Engineer: The target is an SDR family NAD(P)-dependent oxidoreductase from Bacteroidota, possibly one domain of it: MSKLKNKVAVITGGNSGIGFGIAEAFKNEGASGTITGRNEVTLNNAVAALKSDFIGIAGDVTKSDDLENIFKKTSDKFGKIDVLVVNAGGVVDGLPMADIENITEEGYDRYMDLNLKSSYFTVKKALPYLNDGASIILIGSSAAHRAAPGMAIYSAAKAAIISLAKGLSLDLLPRKIRVNTLSPDL

The starting nanobody, numbered sequentially along its chain: QVQLQESGGGLVQPGGSLRLSCAASGSISSVGIYGWYRQTPGNQRELVATILLTSFKDYADSLKGRFTISRENAENTVYLQMNSLKPEDTAIYYCKYDNPFFAGEEEYYWGQGTQVTVSS

The predicted pose of the binder on its target:
Amino acid sequence: MSKLKNKVAVITGGNSGIGFGIAEAFKNEGASGTITGRNEVTLNNAVAALKSDFIGIAGDVTKSDDLENIFKKTSDKFGKIDVLVVNAGGVVDGLPMADIENITEEGYDRYMDLNLKSSYFTVKKALPYLNDGASIILIGSSAAHRAAPGMAIYSAAKAAIISLAKGLSLDLLPRKIRVNTLSPDL
Amino acid sequence: QVQLQESGGGLVQPGGSLRLSCAASGSISSVGIYGWYRQTPGNQRELVATILLTSFKDYADSLKGRFTISRENAENTVYLQMNSLKPEDTAIYYCKYDNPFFAGEEEYYWGQGTQVTVSS
């Protein structure tokens, strides 16, 4: 019932979808913390639904200053973080996925920035604000294991998340910080 | 102590359907992952389907379209609807709960299994 009582959580992309579902379940288990998102309307609605246990901090996970702001404000309000859910990702706004004949170098870079690089640097920026023994969950996608037309780069980024979690788990072992992946159909 | 109990197995003819249920007793988190796995003699358990929350589902590729996982939050029960059953679907079906979100050791539980037999 209250398995996360007195625990502090951060969920990136927590304003909708699986991220919000996780945040709501964490609240129901007694956690407090922060959800993030770029869309202020959905973020404000999500925060209202989570009431006083969670705050919303708008930010773009591809921007280092936004990541720093998210973690600093969280720590200032709640203390160090016990659970980090790295969920922000997906389709790049205004740039649909494209097959190999139609993808641009900019499209490639923006999809990799959002779906792989941001996950790595979200963890890196969180490290000063994590308690020893914290849990980090990287949200991947079933696309990491499945092929579909037009999804090659997205799928590659999500497959790389699986390997990244293994490497980060070894790097963070001295702090007893666990890193795992979940790869749902999103 | 949490226990998972599967039900709904049995004997069915090829082309038939079964609905398996997995009920959890005890205190478990709503955020965890439920899964169905199956095992034939001499082989390792293989993934059939997983569900996170009520809508984030994944399936073994060969079973997609024939099998459907679902979850009822109020009952804390997970279902596997199996349609168009074939003899190769004959196995013991296990429910698993897994919660990697908690600090420390991962929390997971297996059910005892329910036999599904597909034969003429």

Analyst: Every structure and binding outcome here is predicted from modelled complexes, not measured.

Engineer: Rate G104D, in the binder's CDR3, as positive, negative or null for affinity.

Analyst: Null, most likely. The starting binder has no reliable placement on the target. D104 is modelled with a salt bridge to target K7 and a backbone hydrogen bond to target G133, but these bring no predicted gain, so the parent sequence stays.

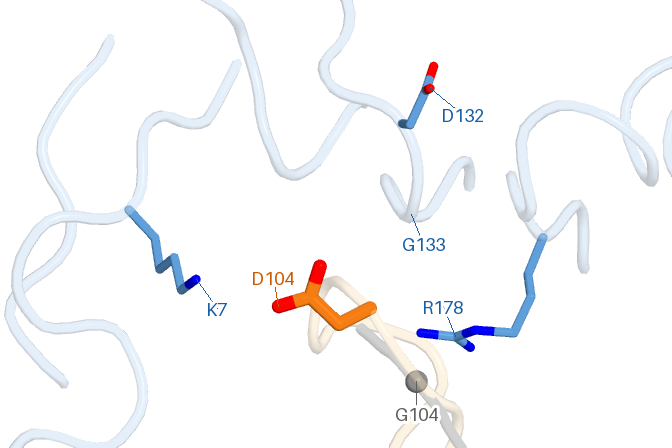
G104D near target K7, D132, G133 and R178, with the old side chain gray, the new one orange and target residues blue. The close-ups each come from a single predicted structure, whose polar contacts are dashed; a bond that most other predictions lack is treated as absent in the text.

Engineer: Is F102L, also in CDR3, favourable or unfavourable for binding?

Analyst: Favourable, in the prediction. The binder now settles into a defined position, with the L102 backbone hydrogen-bonding to target R178. Perhaps the smaller hydrophobic side chain lets the loop sit down more easily. This design becomes the parent sequence.

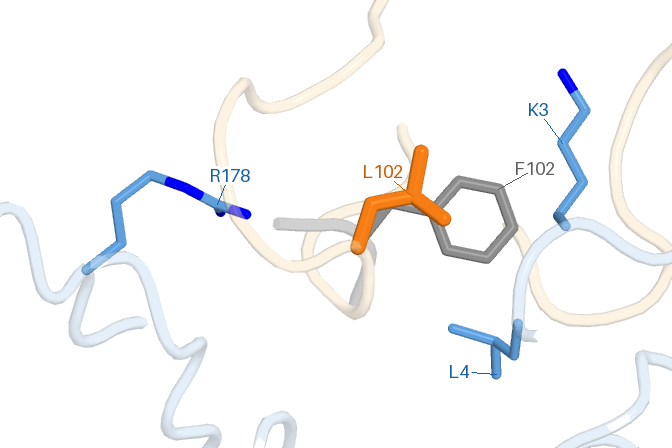
F102L with target K3, L4 and R178.

Engineer: With L53F in CDR2 and A103V in CDR3, is binding tightened or loosened?

Analyst: Loosened, by the look of the model. L53 rests against G21 in a target helix, and phenylalanine reaches I22 and A25 as well. A103 only grazes target D82, G133 and R178, whereas valine leans on K7 and D82. The added contact doesn't explain the decline, and neither swap is kept.

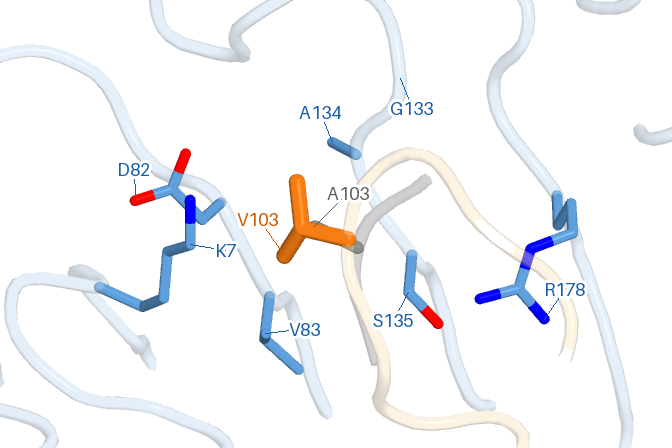
A103V with target K7, D82, V83, G133, A134, S135 and R178.

Engineer: Does V31P, in CDR1, make this a weaker binder?

Analyst: Yes, far weaker by prediction. V31 lies against target A25 and F26, and with proline the binder can no longer be placed reliably. Proline restricts the backbone and removes its hydrogen-bond donor, which this parent sequence may not accommodate. The swap is dropped.

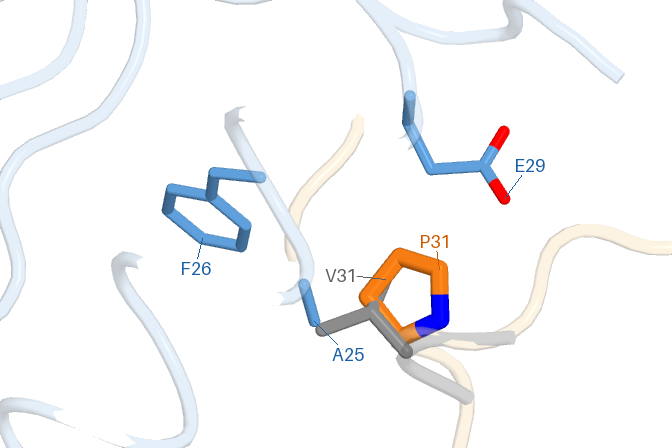
V31P with target A25, F26 and E29.

Engineer: If S30D in CDR1 and G104L were made, would binding suffer?

Analyst: Yes, it is expected to suffer badly. S30 hydrogen-bonds to target E29, while the G104 backbone bonds to target G133 and R178. With both swaps, the docking becomes uncertain. Aspartate might repel E29, or leucine might crowd the loop, but I can't separate them. Both are discarded.

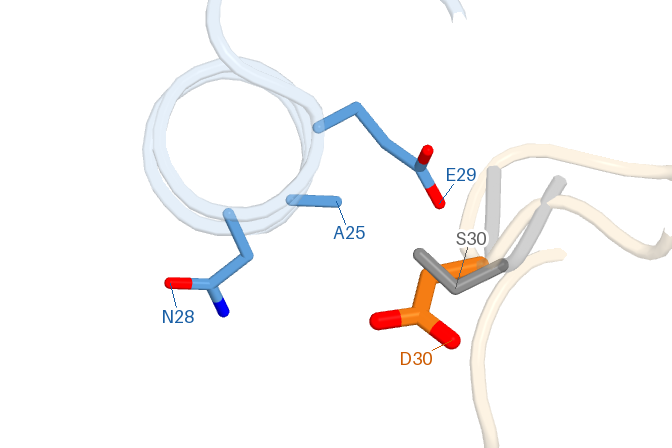
S30D with target A25, N28 and E29.

Engineer: Does the design with V31P and A103P outperform the parent sequence?

Analyst: Yes, it is predicted to. P31 meets target A25 and F26, as valine does. Where A103 makes only glancing contact, P103 nestles against target L4, K7, D82 and V83. Its neighbours engage too: P100 with target I137, L102 with L4, and the F101 backbone with S135, although S30 loses one hydrogen bond to E29.

Since V31P alone does so poorly, I infer that A103P makes the difference, perhaps by holding CDR3 in a fitting shape. Both prolines enter the parent sequence.

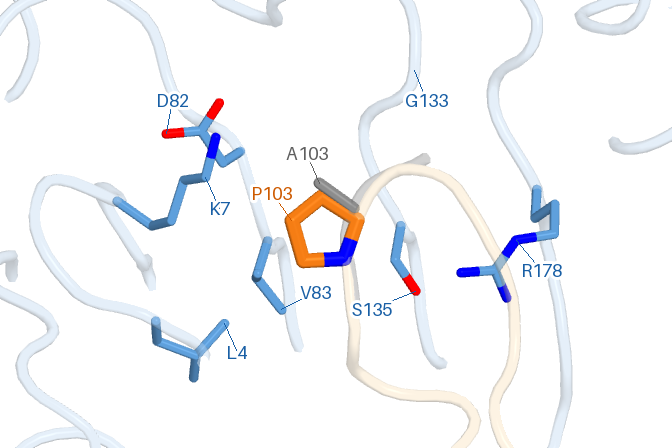
A103P with target L4, K7, D82, V83, G133, S135 and R178.

Engineer: How do K57T in CDR2 and E105V in CDR3 rate for affinity?

Analyst: Null, most likely. Position 57 bonds backbone to backbone with target D185 either way. E105 merely brushes target R178, while V105 makes a backbone hydrogen bond to it, and binder L52 picks up target I22. However, P100 loses target I137, F101 its bond to S135, and G104 its bond to R178. These may cancel out, and the parent sequence stands.

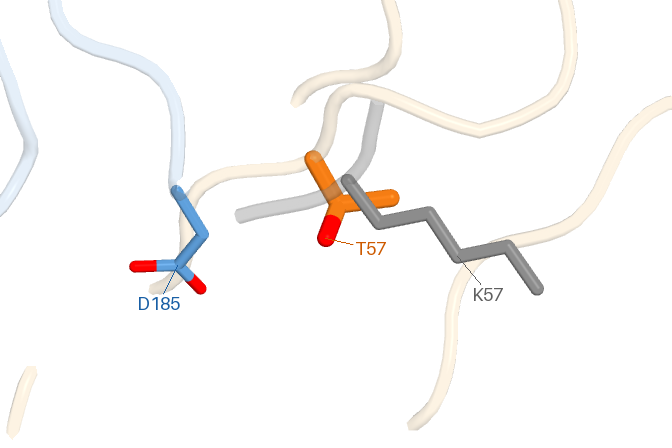
K57T with target D185.

Engineer: Is G32A in CDR1, together with K57T, favourable or unfavourable?

Analyst: Favourable, as computed. Neither glycine nor alanine at 32 makes lasting contact with the target, and T57 keeps the bond to target D185. The gains appear elsewhere: the S27 backbone bonds to target K3, and L52 reaches target I22. Alanine may steady CDR1, but neither swap appears alone, so the credit belongs to the pair. Both carry forward.

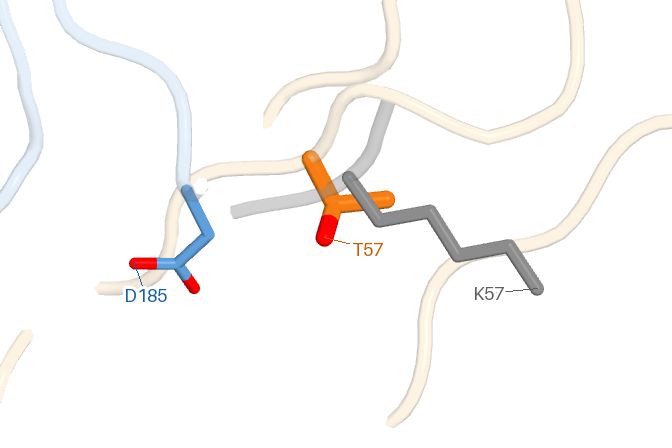
K57T with target D185.

Engineer: Do P31A and, in CDR3, E107R tighten or loosen binding?

Analyst: They greatly loosen it, in the model. A31 keeps target F26 but loses A25. E107 forms a salt bridge with target K3; arginine instead bonds to the target's G133 backbone and lies against the similarly positive R178. The binder shifts, gaining bonds to target E29, but S27 leaves K3, I33 leaves target L182, and L52 trades target I18 for L182. Either the charge reversal or the lost proline could be responsible, and neither swap stays.

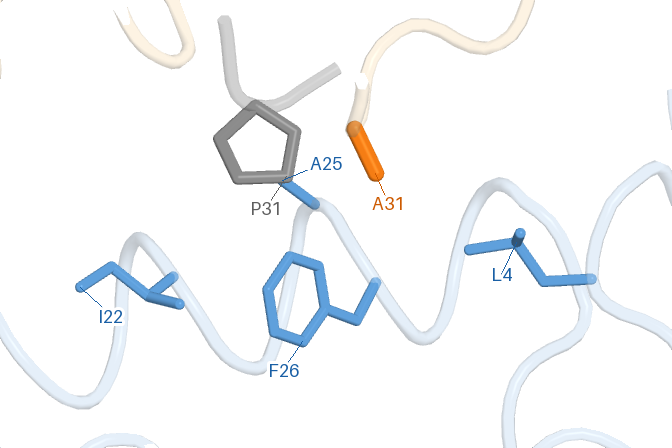
P31A with target L4, I22, A25 and F26.

Engineer: Do T54E in CDR2 and E106R in CDR3 weaken the binder?

Analyst: No, predicted binding is about unchanged. Position 54 has no persistent target partner with either side chain. E106 lies along target R178 and forms a salt bridge with it. R106 still lies there, despite the matching charge, and hydrogen-bonds to target N180. The parent sequence remains.

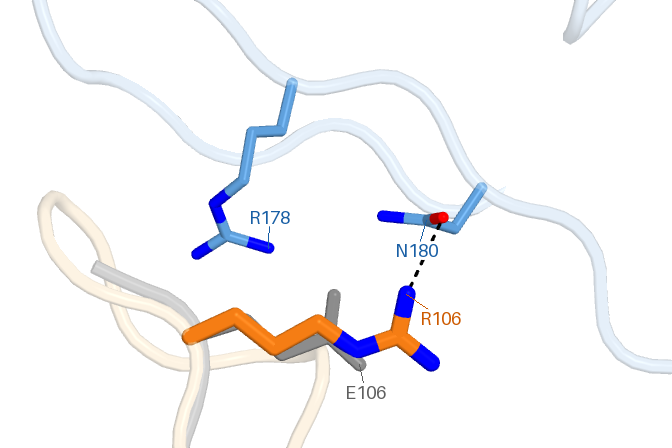
E106R with target R178 and N180.

Engineer: Would binding suffer with I28V in CDR1 plus E106R?

Analyst: No, it is expected to hold steady. I28 has no consistent target contact, and valine just skims target M1. R106 again exchanges the R178 salt bridge for a bond to target N180. Neither swap is adopted.

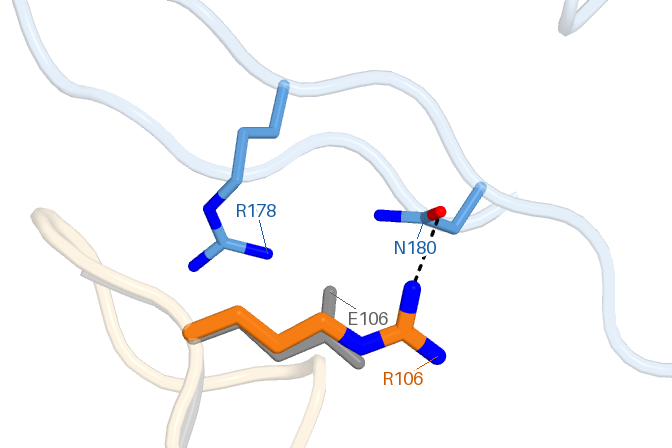
E106R with target R178 and N180.

Engineer: Does E106R alone outperform the parent sequence?

Analyst: No, they are predicted to perform alike, so E106 stays. The salt bridge to target R178 appears replaceable, perhaps because arginine's long side chain preserves the close contact and its bond to N180 offsets the repulsion. This also suggests that T54E and I28V matter little.

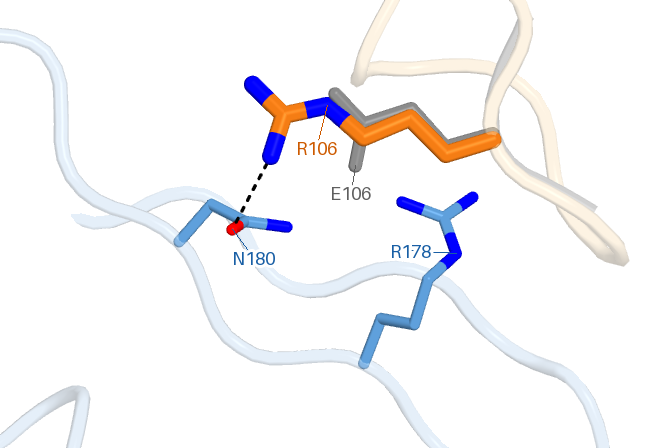
E106R with target R178 and N180.

Engineer: Rate S30F with P103G for affinity.

Analyst: Strongly negative, most likely. The S30 backbone bonds to target E29, and P103 sits against target K7, D82 and V83. After the swaps, the model finds no dependable binding position. Glycine gives up proline's ring and rigidity, while phenylalanine may be too bulky at 30. Either could contribute, and both are left behind.

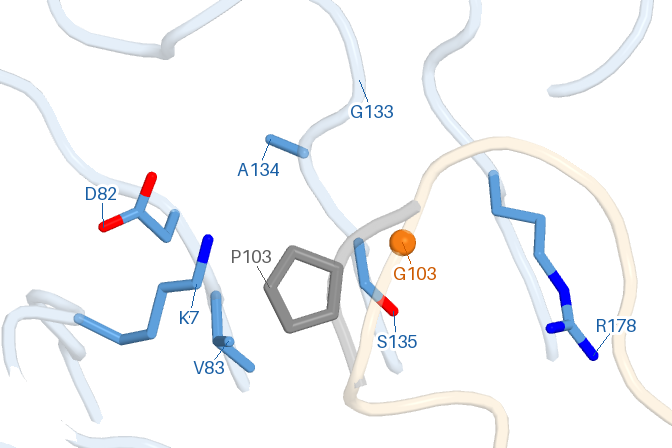
P103G with target K7, D82, V83, G133, A134, S135 and R178.

Engineer: Are Y59N in CDR2 and L102R favourable or unfavourable?

Analyst: Highly unfavourable, by prediction. The backbone bonds survive, from 59 to target R146 and from 102 to target R178. But R102 loses leucine's contact with target L4. The F101 bond to target S135 also goes, as do the salt bridges from E106 to R178 and E107 to K3. A positive charge plausibly fits poorly beside L4 and these basic residues, though Y59N may share the blame. The parent sequence holds.

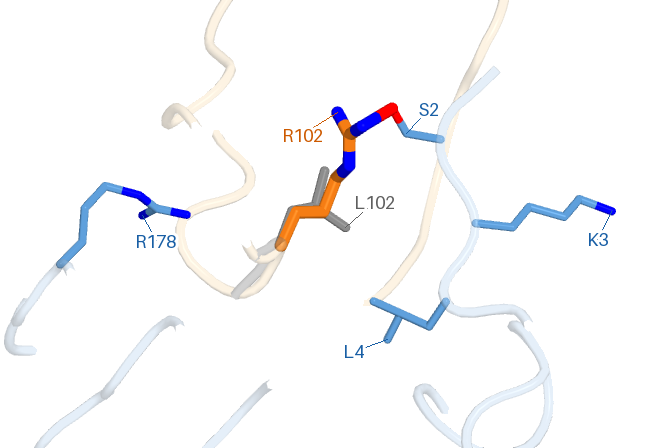
L102R with target S2, K3, L4 and R178.

Engineer: With L52Y and T57S, both in CDR2, is binding tightened or loosened?

Analyst: Much loosened, by the look of the model. L52 fits against target I18 and I22, whereas tyrosine moves to target L182 and S183, hydrogen-bonding to the S183 backbone. S57 loses the bond to target D185. Although Y59 gains target I18, F56 loses it, L53 leaves target G21, and D58 loses its salt bridge with target R146. Tyrosine's bulk may displace the loop, or serine may support it less well. Neither is kept.

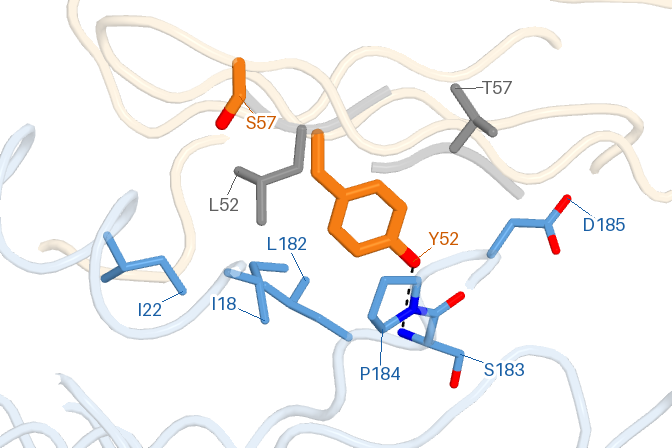
L52Y and T57S with target I18, I22, L182, S183, P184 and D185.

Engineer: Does G104D weaken the current parent sequence?

Analyst: No, predicted binding is essentially unchanged. D104 keeps the backbone bond to target G133 but loses glycine's bond to R178, and E106 no longer lies as closely against R178. Aspartate seems tolerated without helping, so glycine stays.

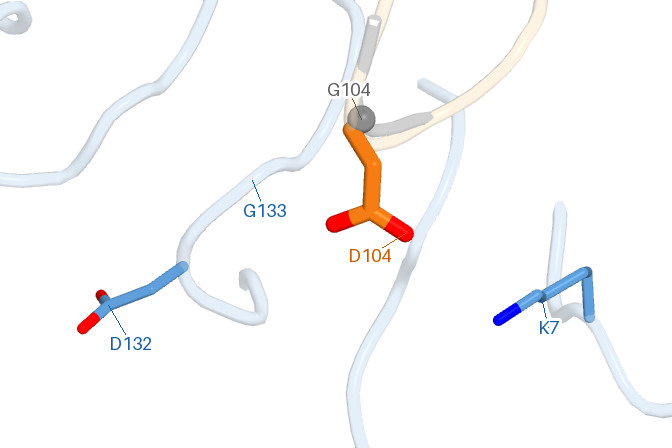
G104D with target K7, D132 and G133.

Engineer: Which design is best overall?

Analyst: The one carrying V31P, G32A, K57T, F102L and A103P, with a confidently modelled interface and far better predicted binding than the start: QVQLQESGGGLVQPGGSLRLSCAASGSISSPAIYGWYRQTPGNQRELVATILLTSFTDYADSLKGRFTISRENAENTVYLQMNSLKPEDTAIYYCKYDNPFLPGEEEYYWGQGTQVTVSS

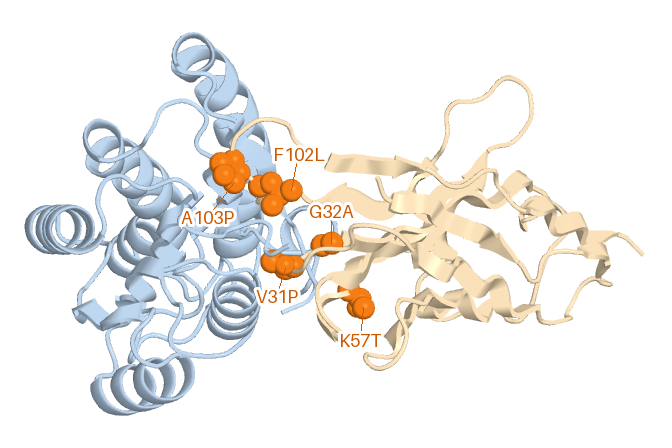
The whole final complex, with the target pale blue, the binder pale orange and side chains that differ from the start as orange spheres.

Engineer: What does this target want from a binder?

Analyst: The predictions favor a hydrophobic, firmly shaped CDR3. Binder F101 lies among target I22, F26, V85, I137 and L182, with P100 against I137 and N180, although neither position is varied here. Leucine suits 102, beside target L4, and proline suits 103, against K7, D82 and V83. Backbone bonds tie this stretch to target G133, S135 and R178.

In CDR1 and CDR2, they favor compact nonpolar side chains against the target's helical surface: P31 at A25 and F26, provided P103 accompanies it, L52 at I18 and I22, and L53 at G21. A32 and T57 help as a pair. Around this core, binder D58 and D61 form salt bridges with target R146, K64 with D185, and E107 with K3. Position 106 accepts either charge, and 28 and 54 tolerate the swaps tried.

The predictions argue against V31P alone. They also caution against larger aromatics at 52 or 53, aspartate or phenylalanine at 30, glycine at 103, and arginine at 102 or 107, though each of those appears only in a paired swap.